Mutational analysis of a nanobody modelled against an alanine acetyltransferase

The nanobody covered a mixed surface of helices, loops and strands on the alanine acetyltransferase of Gluconobacter wancherniae, where aromatic and aliphatic side chains lay among serines and acidic residues. Binding was never measured; all structures and outcomes described here were computed.

Target sequence: MTLHDIRVSRLGSGCEALLAAMHAEAFEAGEVWDEASFGSLLSIRGTEAIVAMVEGQPAGFLLLRTIADESEILTLAVRPNVRRLGIGACLVRESMKDYSVFLEVSVLNKGALRLYKRCGFSEVGCRSSYYADGSDALVLLFKP

Starting nanobody (VHH, 112 residues): EVQLVESGGGLVQAGGSLRLSCVASGITFISDLMAWYRQPPGNERDWVATILGDSTKYADSVKGRFTVSRDNAKNTLYLQMNSLEPEDTATYYCWDLFRRIWGQGTLVTVSS

This is the structural model for those sequences.
């Protein structure tokens, strides 16, 4: 049921307003990336958005930057009204198809940590007091 | 704790120049992606410029007049502002997108 109902597309420039809107729904106001931020990110070589659609409606996205044979998940956002449909896992698994993938995530974000570990990521590092709220960032890695 | 501190603001006459600095403390180096925003009196915060590595991007209202740069050895982001106009009057903020940290701001006032 769940994963068969989710369609993903890889998008570049042109989707900034959509990404900013979904990011604003998923994050605290002081942590939201605006349209200009996504414009800057999507103009950089190797950066693309993986957008999940459910019944023709945007449900979430993952921003991915790939250089050479290594990818980085820059952010993951799932709209609150559709969170329990497996959209996060679908987006993450799509990012893992070709290369090693790494990411940074707050130690306080228990939901995201559980998601990444279920998808096969391992903790390989930590950046102390990385975020504005003083929380550490864990560095996670997937090797295919 | 990580802090961003802006400096270099002040009063300047139209047509003049200022250089703003944003110094990061509590970290070894500033993030590869940094931005400048400004908030005119009584208005919303507006994007001004972004730098990522060697790539830069500017709002249309400041293109050709403002230049963003960085000095990684000094952990400092710069905004060079030339040909200033009264409309550039605002509090200027630096923004570390990945760490999600705003600076406290520095006021620029451009008089006629």

Numbering is sequential along each chain and follows no antibody scheme. All mutations were in the binder, and each variant was built on and compared with the baseline, the best design up to that point.

Variant 1. T28N replaced a CDR1 threonine that had no stable contact with the target. With this mutation, affinity was predicted to rise. Asn28 made no stable contact either, so the interface did not explain the gain. T28N entered the baseline.

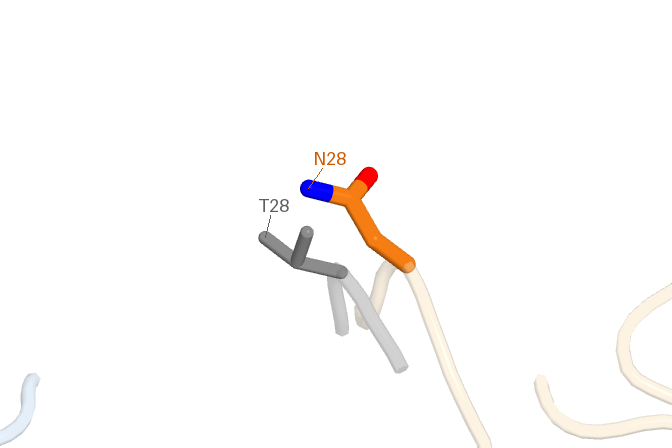
Position 28 in T28N, with no target residue near enough to draw; close-ups show the old side chain in gray, the new in orange and target residues in blue. These views use one predicted model apiece and draw its polar contacts as dashes; the text goes by what most predictions agree on, which may be fewer bonds.

Variant 2. R100H changed a CDR3 arginine that lay against target Glu31 and Tyr131 and formed a salt bridge with Glu31. In the modelled complex, the variant bound far more favorably than the baseline. His100 stayed against Glu31 and hydrogen-bonded to its backbone. Elsewhere, binder Phe29, Leu33 and Trp47 gained contacts with target Arg127, Trp33 and Ser40, respectively, while binder Leu97 lost target Ser37 and binder Phe98 lost target Leu41. The gain may have reflected this wider resettling as much as the histidine itself. R100H was retained.

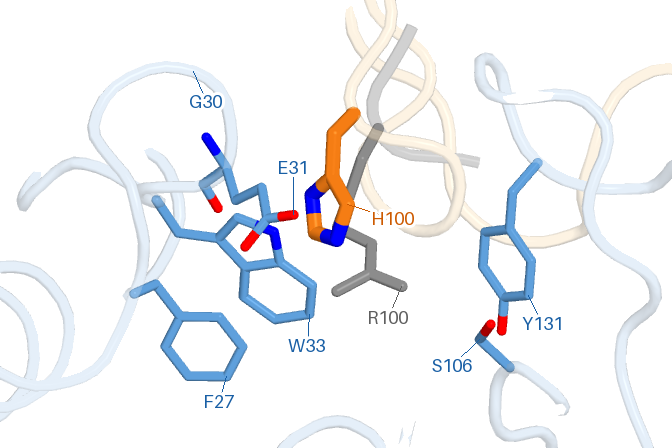
R100H with target Phe27, Gly30, Glu31, Trp33 and Tyr131.

Variant 3. I101Y altered the CDR3 isoleucine resting on target Ala132. The variant was expected to bind much less avidly than the baseline. Tyr101 still touched Ala132, but binder Leu52 lost contact with target Arg65. The bulky ring may have shifted the binder, and the mutation was dropped.

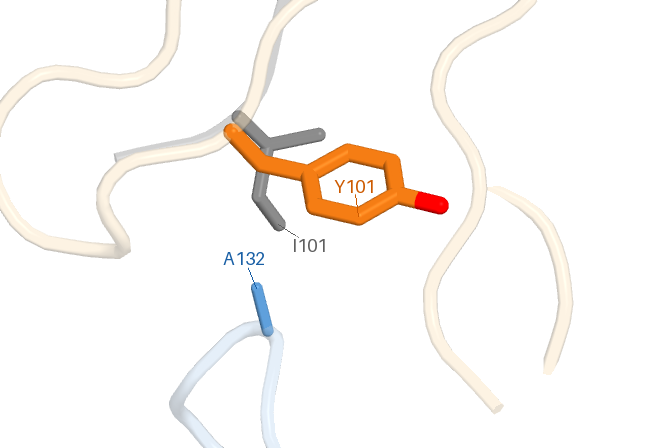
I101Y beside target Ala132.

Variant 4. L33I exchanged the CDR1 leucine that contacted target Trp33 and Leu41. The mutation greatly weakened predicted affinity and was not kept. The binder could not be placed reliably, so no new contacts could be assigned. Isoleucine has leucine's size but branches nearer the backbone, suggesting that shape mattered at this hydrophobic patch.

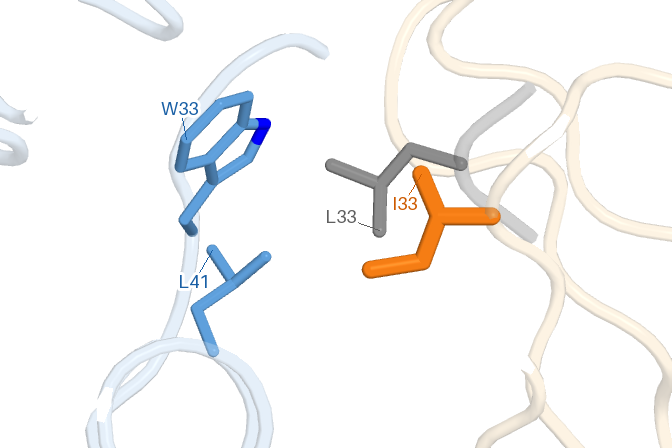
L33I with target Trp33 and Leu41.

Variant 5. L33F put an aromatic ring in place of the same leucine, next to target Trp33 and Leu41. With it, affinity was predicted to fall sharply. Phe33 touched target Ser40 and Leu41 but not Trp33. Binder Lys57 gained a hydrogen bond to the target Gly39 backbone and binder His100 reached target Tyr131, whereas binder Phe29, Trp47 and Leu52 lost target Arg127, Ser40 and Arg65, respectively. The ring probably fitted poorly and disturbed the surrounding interface. Leu33 stayed.

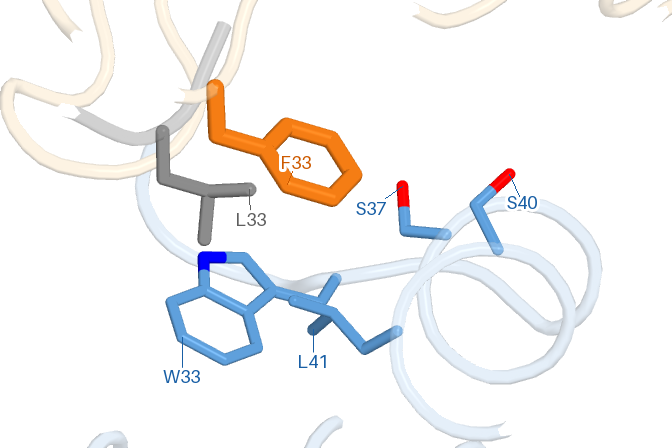
L33F with target Trp33, Ser37, Ser40 and Leu41.

Variant 6. I101L substituted an isomer for the isoleucine on target Ala132. In the model, this variant bound far less favorably than the baseline. Leu101 kept the Ala132 contact, and binder Leu97 and His100 picked up target Ser37 and Tyr131. However, the contacts that binder Phe29, Leu33 and Trp47 had gained with R100H all disappeared. Isoleucine's branching may have helped to position CDR3, and it was kept.

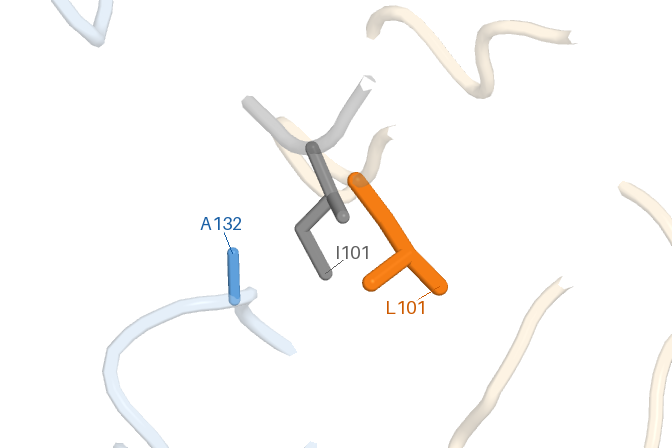
I101L beside target Ala132.

Variant 7. L97H changed a CDR3 leucine that lay against target Trp33 and made a backbone hydrogen bond to it. The variant was predicted to bind much less avidly than the baseline and was discarded. Its placement on the target was uncertain. A rigid, polar imidazole was plausibly a poor substitute for a nonpolar chain beside the tryptophan.

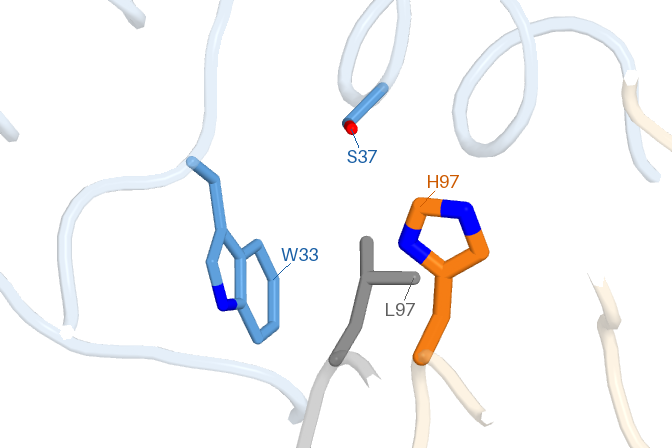
L97H with target Trp33 and Ser37.

Variant 8. I101S placed a small polar residue where isoleucine met target Ala132. The mutation weakened predicted affinity, though less than tyrosine or leucine had. Ser101 only grazed Ala132. Losing this nonpolar contact apparently cost less than filling it with an ill-fitting shape. Ile101 remained.

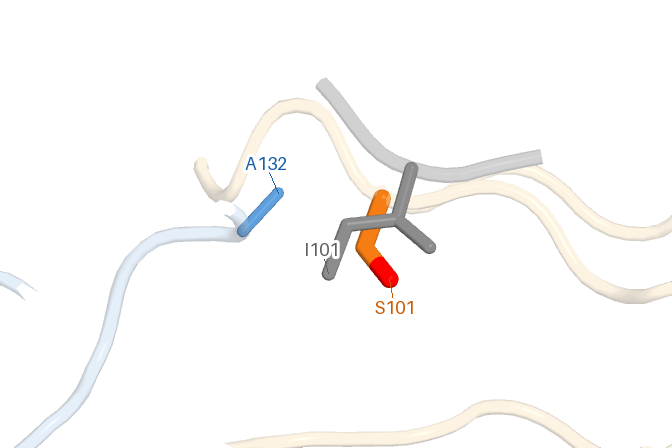
I101S beside target Ala132.

Variant 9. L97M replaced the leucine that touched target Trp33 and bonded to it through the backbone. With this mutation, affinity was predicted to rise. Met97 preserved both interactions, while binder Phe29 lost target Arg127. No added contact accounted for the gain, although a flexible, nonpolar thioether may have conformed better to the indole ring. L97M joined the baseline.

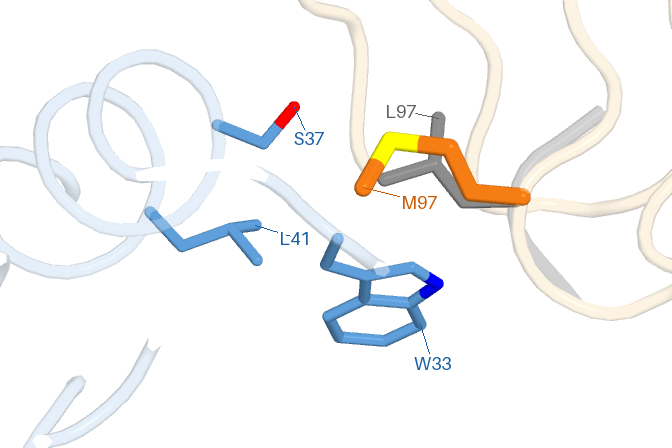
L97M with target Trp33, Ser37 and Leu41.

Variant 10. R99K altered the CDR3 arginine that lay along target Tyr130 and hydrogen-bonded to its backbone. In the modelled complex, the variant bound far less favorably than the baseline, and no dependable binding orientation emerged. Since lysine kept the positive charge, arginine's reach and its flat, hydrogen-bonding guanidinium group were probably what counted. The mutation was dropped.

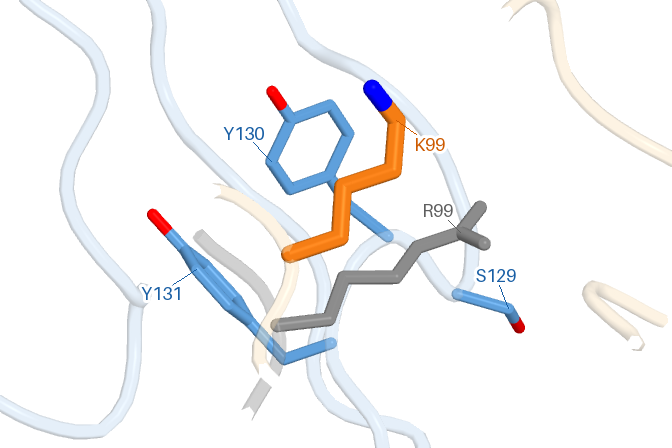
R99K with target Ser129, Tyr130 and Tyr131.

Variant 11. L33Y introduced tyrosine at the leucine contacting target Trp33 and Leu41. The variant was expected to bind much less avidly than the baseline and could not be positioned with confidence. Together with isoleucine and phenylalanine, this suggested a space suited to leucine's particular shape. Leu33 was again kept.

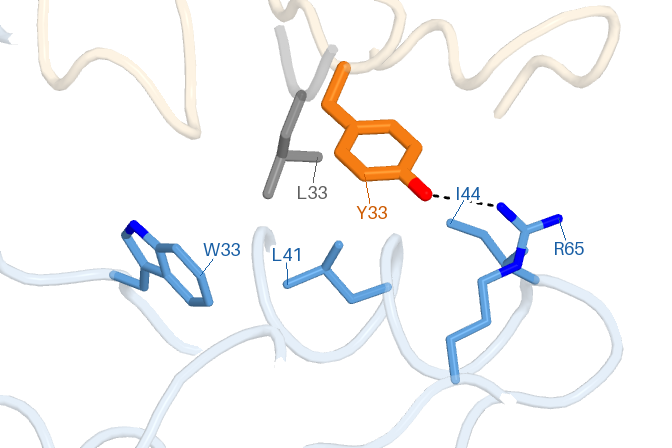
L33Y with target Trp33, Leu41, Ile44 and Arg65.

Variant 12. R99E reversed the charge of the arginine that touched target Tyr130 and bonded to its backbone. The mutation greatly weakened predicted affinity, left the binder's placement unresolved and was not adopted. Glutamate is shorter and its carboxylate cannot donate a hydrogen bond, so, like lysine, it presumably failed to reproduce the guanidinium's interactions.

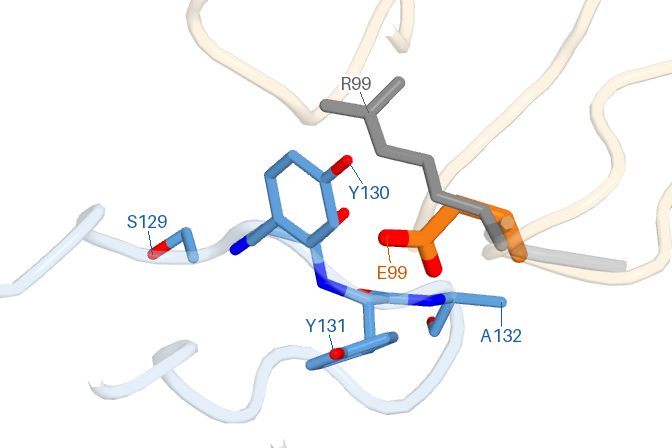
R99E, overlaid on the baseline pose, with target Ser129, Tyr130, Tyr131 and Ala132.

Variant 13. T50L/W95L changed a CDR2 threonine hydrogen-bonded to target Ser40 and a CDR3 tryptophan lying against target Val32 and Trp33. With both mutations, affinity was predicted to fall. Leu50 touched target Leu41 but lacked the hydrogen bond, and Leu95 had no lasting target contact. Binder Phe29 regained target Arg127, and binder Asp32 came near the like-charged target Glu72. The lost hydrogen bond, the lost aromatic surface or the repulsion could each have contributed. Neither mutation was kept.

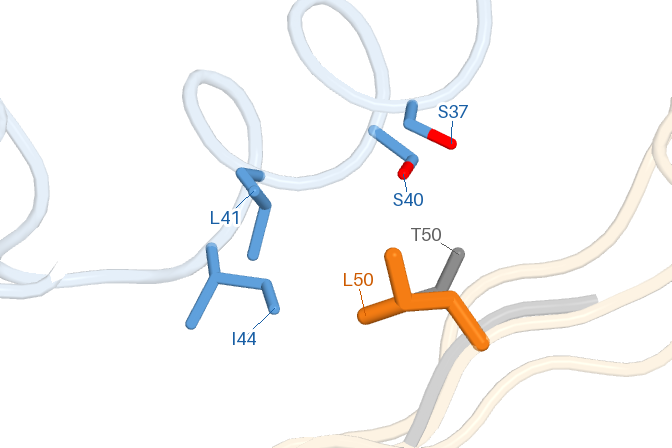
T50L, from T50L/W95L, with target Ser37, Ser40, Leu41 and Ile44.

Variant 14. H100R restored arginine in place of the histidine, which in this baseline rested against target Glu31. In the model, the variant bound about as favorably as the baseline. Arg100 contacted target Phe27 and Glu31 without its earlier salt bridge, and binder Met97 reached target Ser37. Histidine's large earlier advantage thus seemed to depend on context, having vanished once Met97 was present. His100 stayed.

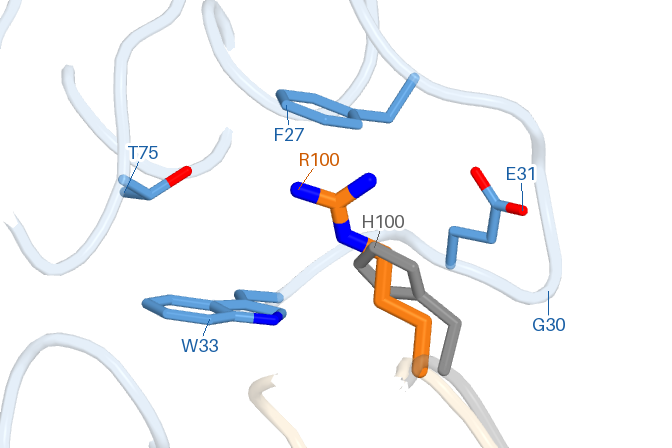
H100R with target Phe27, Gly30, Glu31 and Trp33.

Variant 15. S55A/R99Y replaced a CDR2 serine, which touched target Ile44 and hydrogen-bonded to target Arg65, and the arginine engaging target Tyr130. The variant was predicted to bind much less avidly than the baseline, and its position on the target was unreliable. The other substitutions at 99 made loss of arginine the likelier cause, but S55A was not tested alone. Both mutations were discarded.

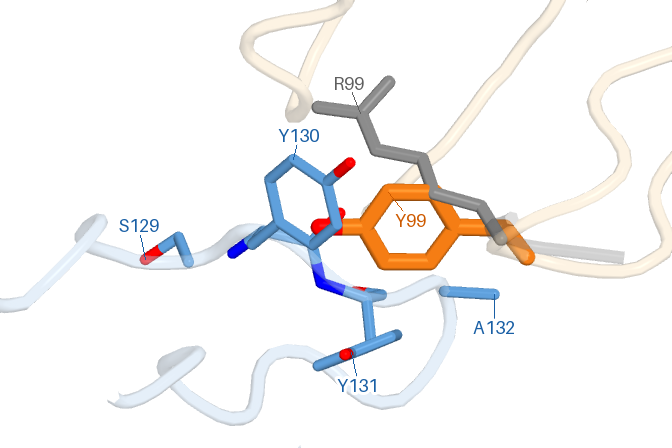
R99Y, from S55A/R99Y, overlaid on the baseline pose with target Ser129, Tyr130, Tyr131 and Ala132.

Variant 16. F29S/S55V changed a CDR1 phenylalanine then lying against target Tyr130 and the serine contacting target Ile44 and Arg65. The pair improved predicted affinity. Ser29 made no persistent contact, Val55 kept Ile44 but gave up the hydrogen bond to Arg65, and binder Asp32 approached the like-charged target Glu72. Valine may have been a better nonpolar partner for Ile44, but the contacts alone did not explain the gain, and neither mutation could be credited separately. Both entered the baseline.

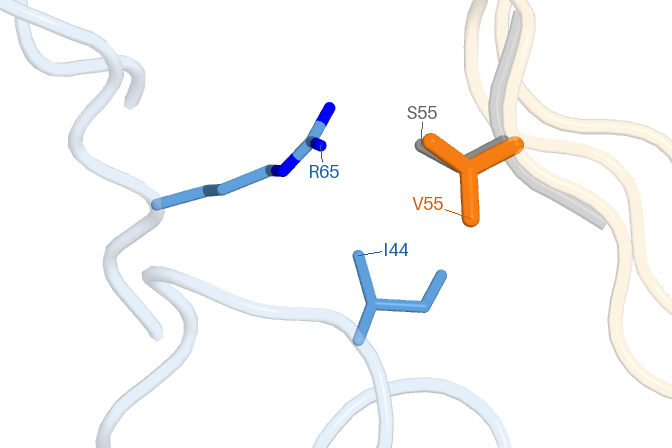
S55V, from F29S/S55V, with target Ile44 and Arg65.

Variant 17. K57R/R99E altered a CDR2 lysine, which touched target Ser43 and Ile44 and hydrogen-bonded to the Ser43 backbone, and the arginine on target Tyr130. With these mutations, affinity was predicted to fall sharply, and no trustworthy complex was obtained. R99E alone had behaved similarly in an earlier baseline, so the effect of K57R remained unknown. Neither was adopted.

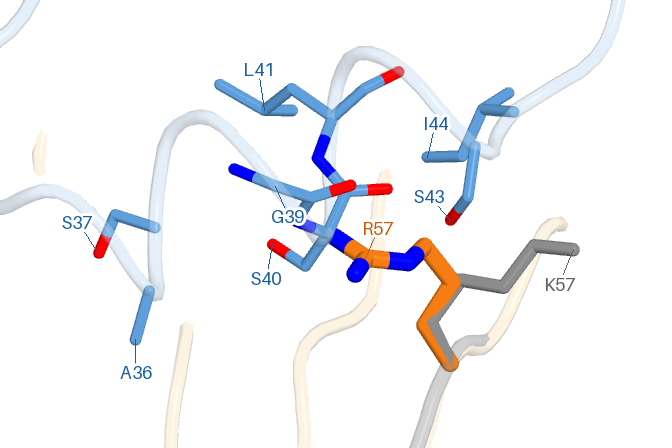
K57R, from K57R/R99E, overlaid on the baseline pose with target Ser40, Leu41, Ser43 and Ile44.

The best design overall was variant 16, carrying T28N/F29S/S55V/L97M/R100H. It was predicted to bind far better than the starting nanobody, and its interface was modelled with confidence.

Final sequence: EVQLVESGGGLVQAGGSLRLSCVASGINSISDLMAWYRQPPGNERDWVATILGDVTKYADSVKGRFTVSRDNAKNTLYLQMNSLEPEDTATYYCWDMFRHIWGQGTLVTVSS

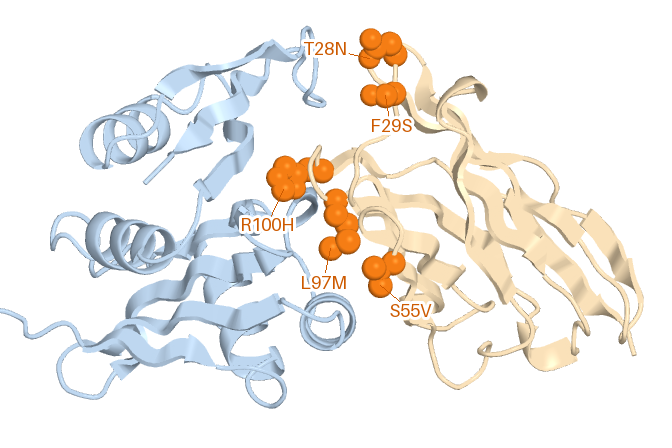
The whole final complex, with the target in pale blue, the binder in pale orange and side chains that differ from the start as orange spheres.

The predictions favored a binder that surrounded target Trp33 with well-fitted nonpolar side chains: leucine at 33, methionine at 97, and the aromatic Trp95 and Phe98, the last also reaching target Leu74. On the neighboring target loop, they favored arginine at 99 for Tyr130 and isoleucine at 101 for Ala132. Position 100, facing target Phe27 and Glu31, accepted histidine or arginine once Met97 was present.

Along the target's helical surface, binder Thr50 hydrogen-bonded to Ser40, binder Leu52 and Val55 covered Ile44, and binder Lys57 bonded to the Ser43 backbone. In the framework, Tyr37 hydrogen-bonded to target Asp34 and Ser37, Trp47 lay against target Ala36 and Ser40, and Trp102 bonded to the target Gly30 backbone. None of these residues was varied on its own, so their individual importance was less certain.

The predictions argued against aromatic rings at 33 and 101, histidine at 97, serine at 101, the T50L/W95L pair and every tested replacement of Arg99. Above all, they disfavored the seemingly conservative swaps L33I, I101L and R99K, which suggested that this target required a precise side-chain shape as well as suitable chemistry.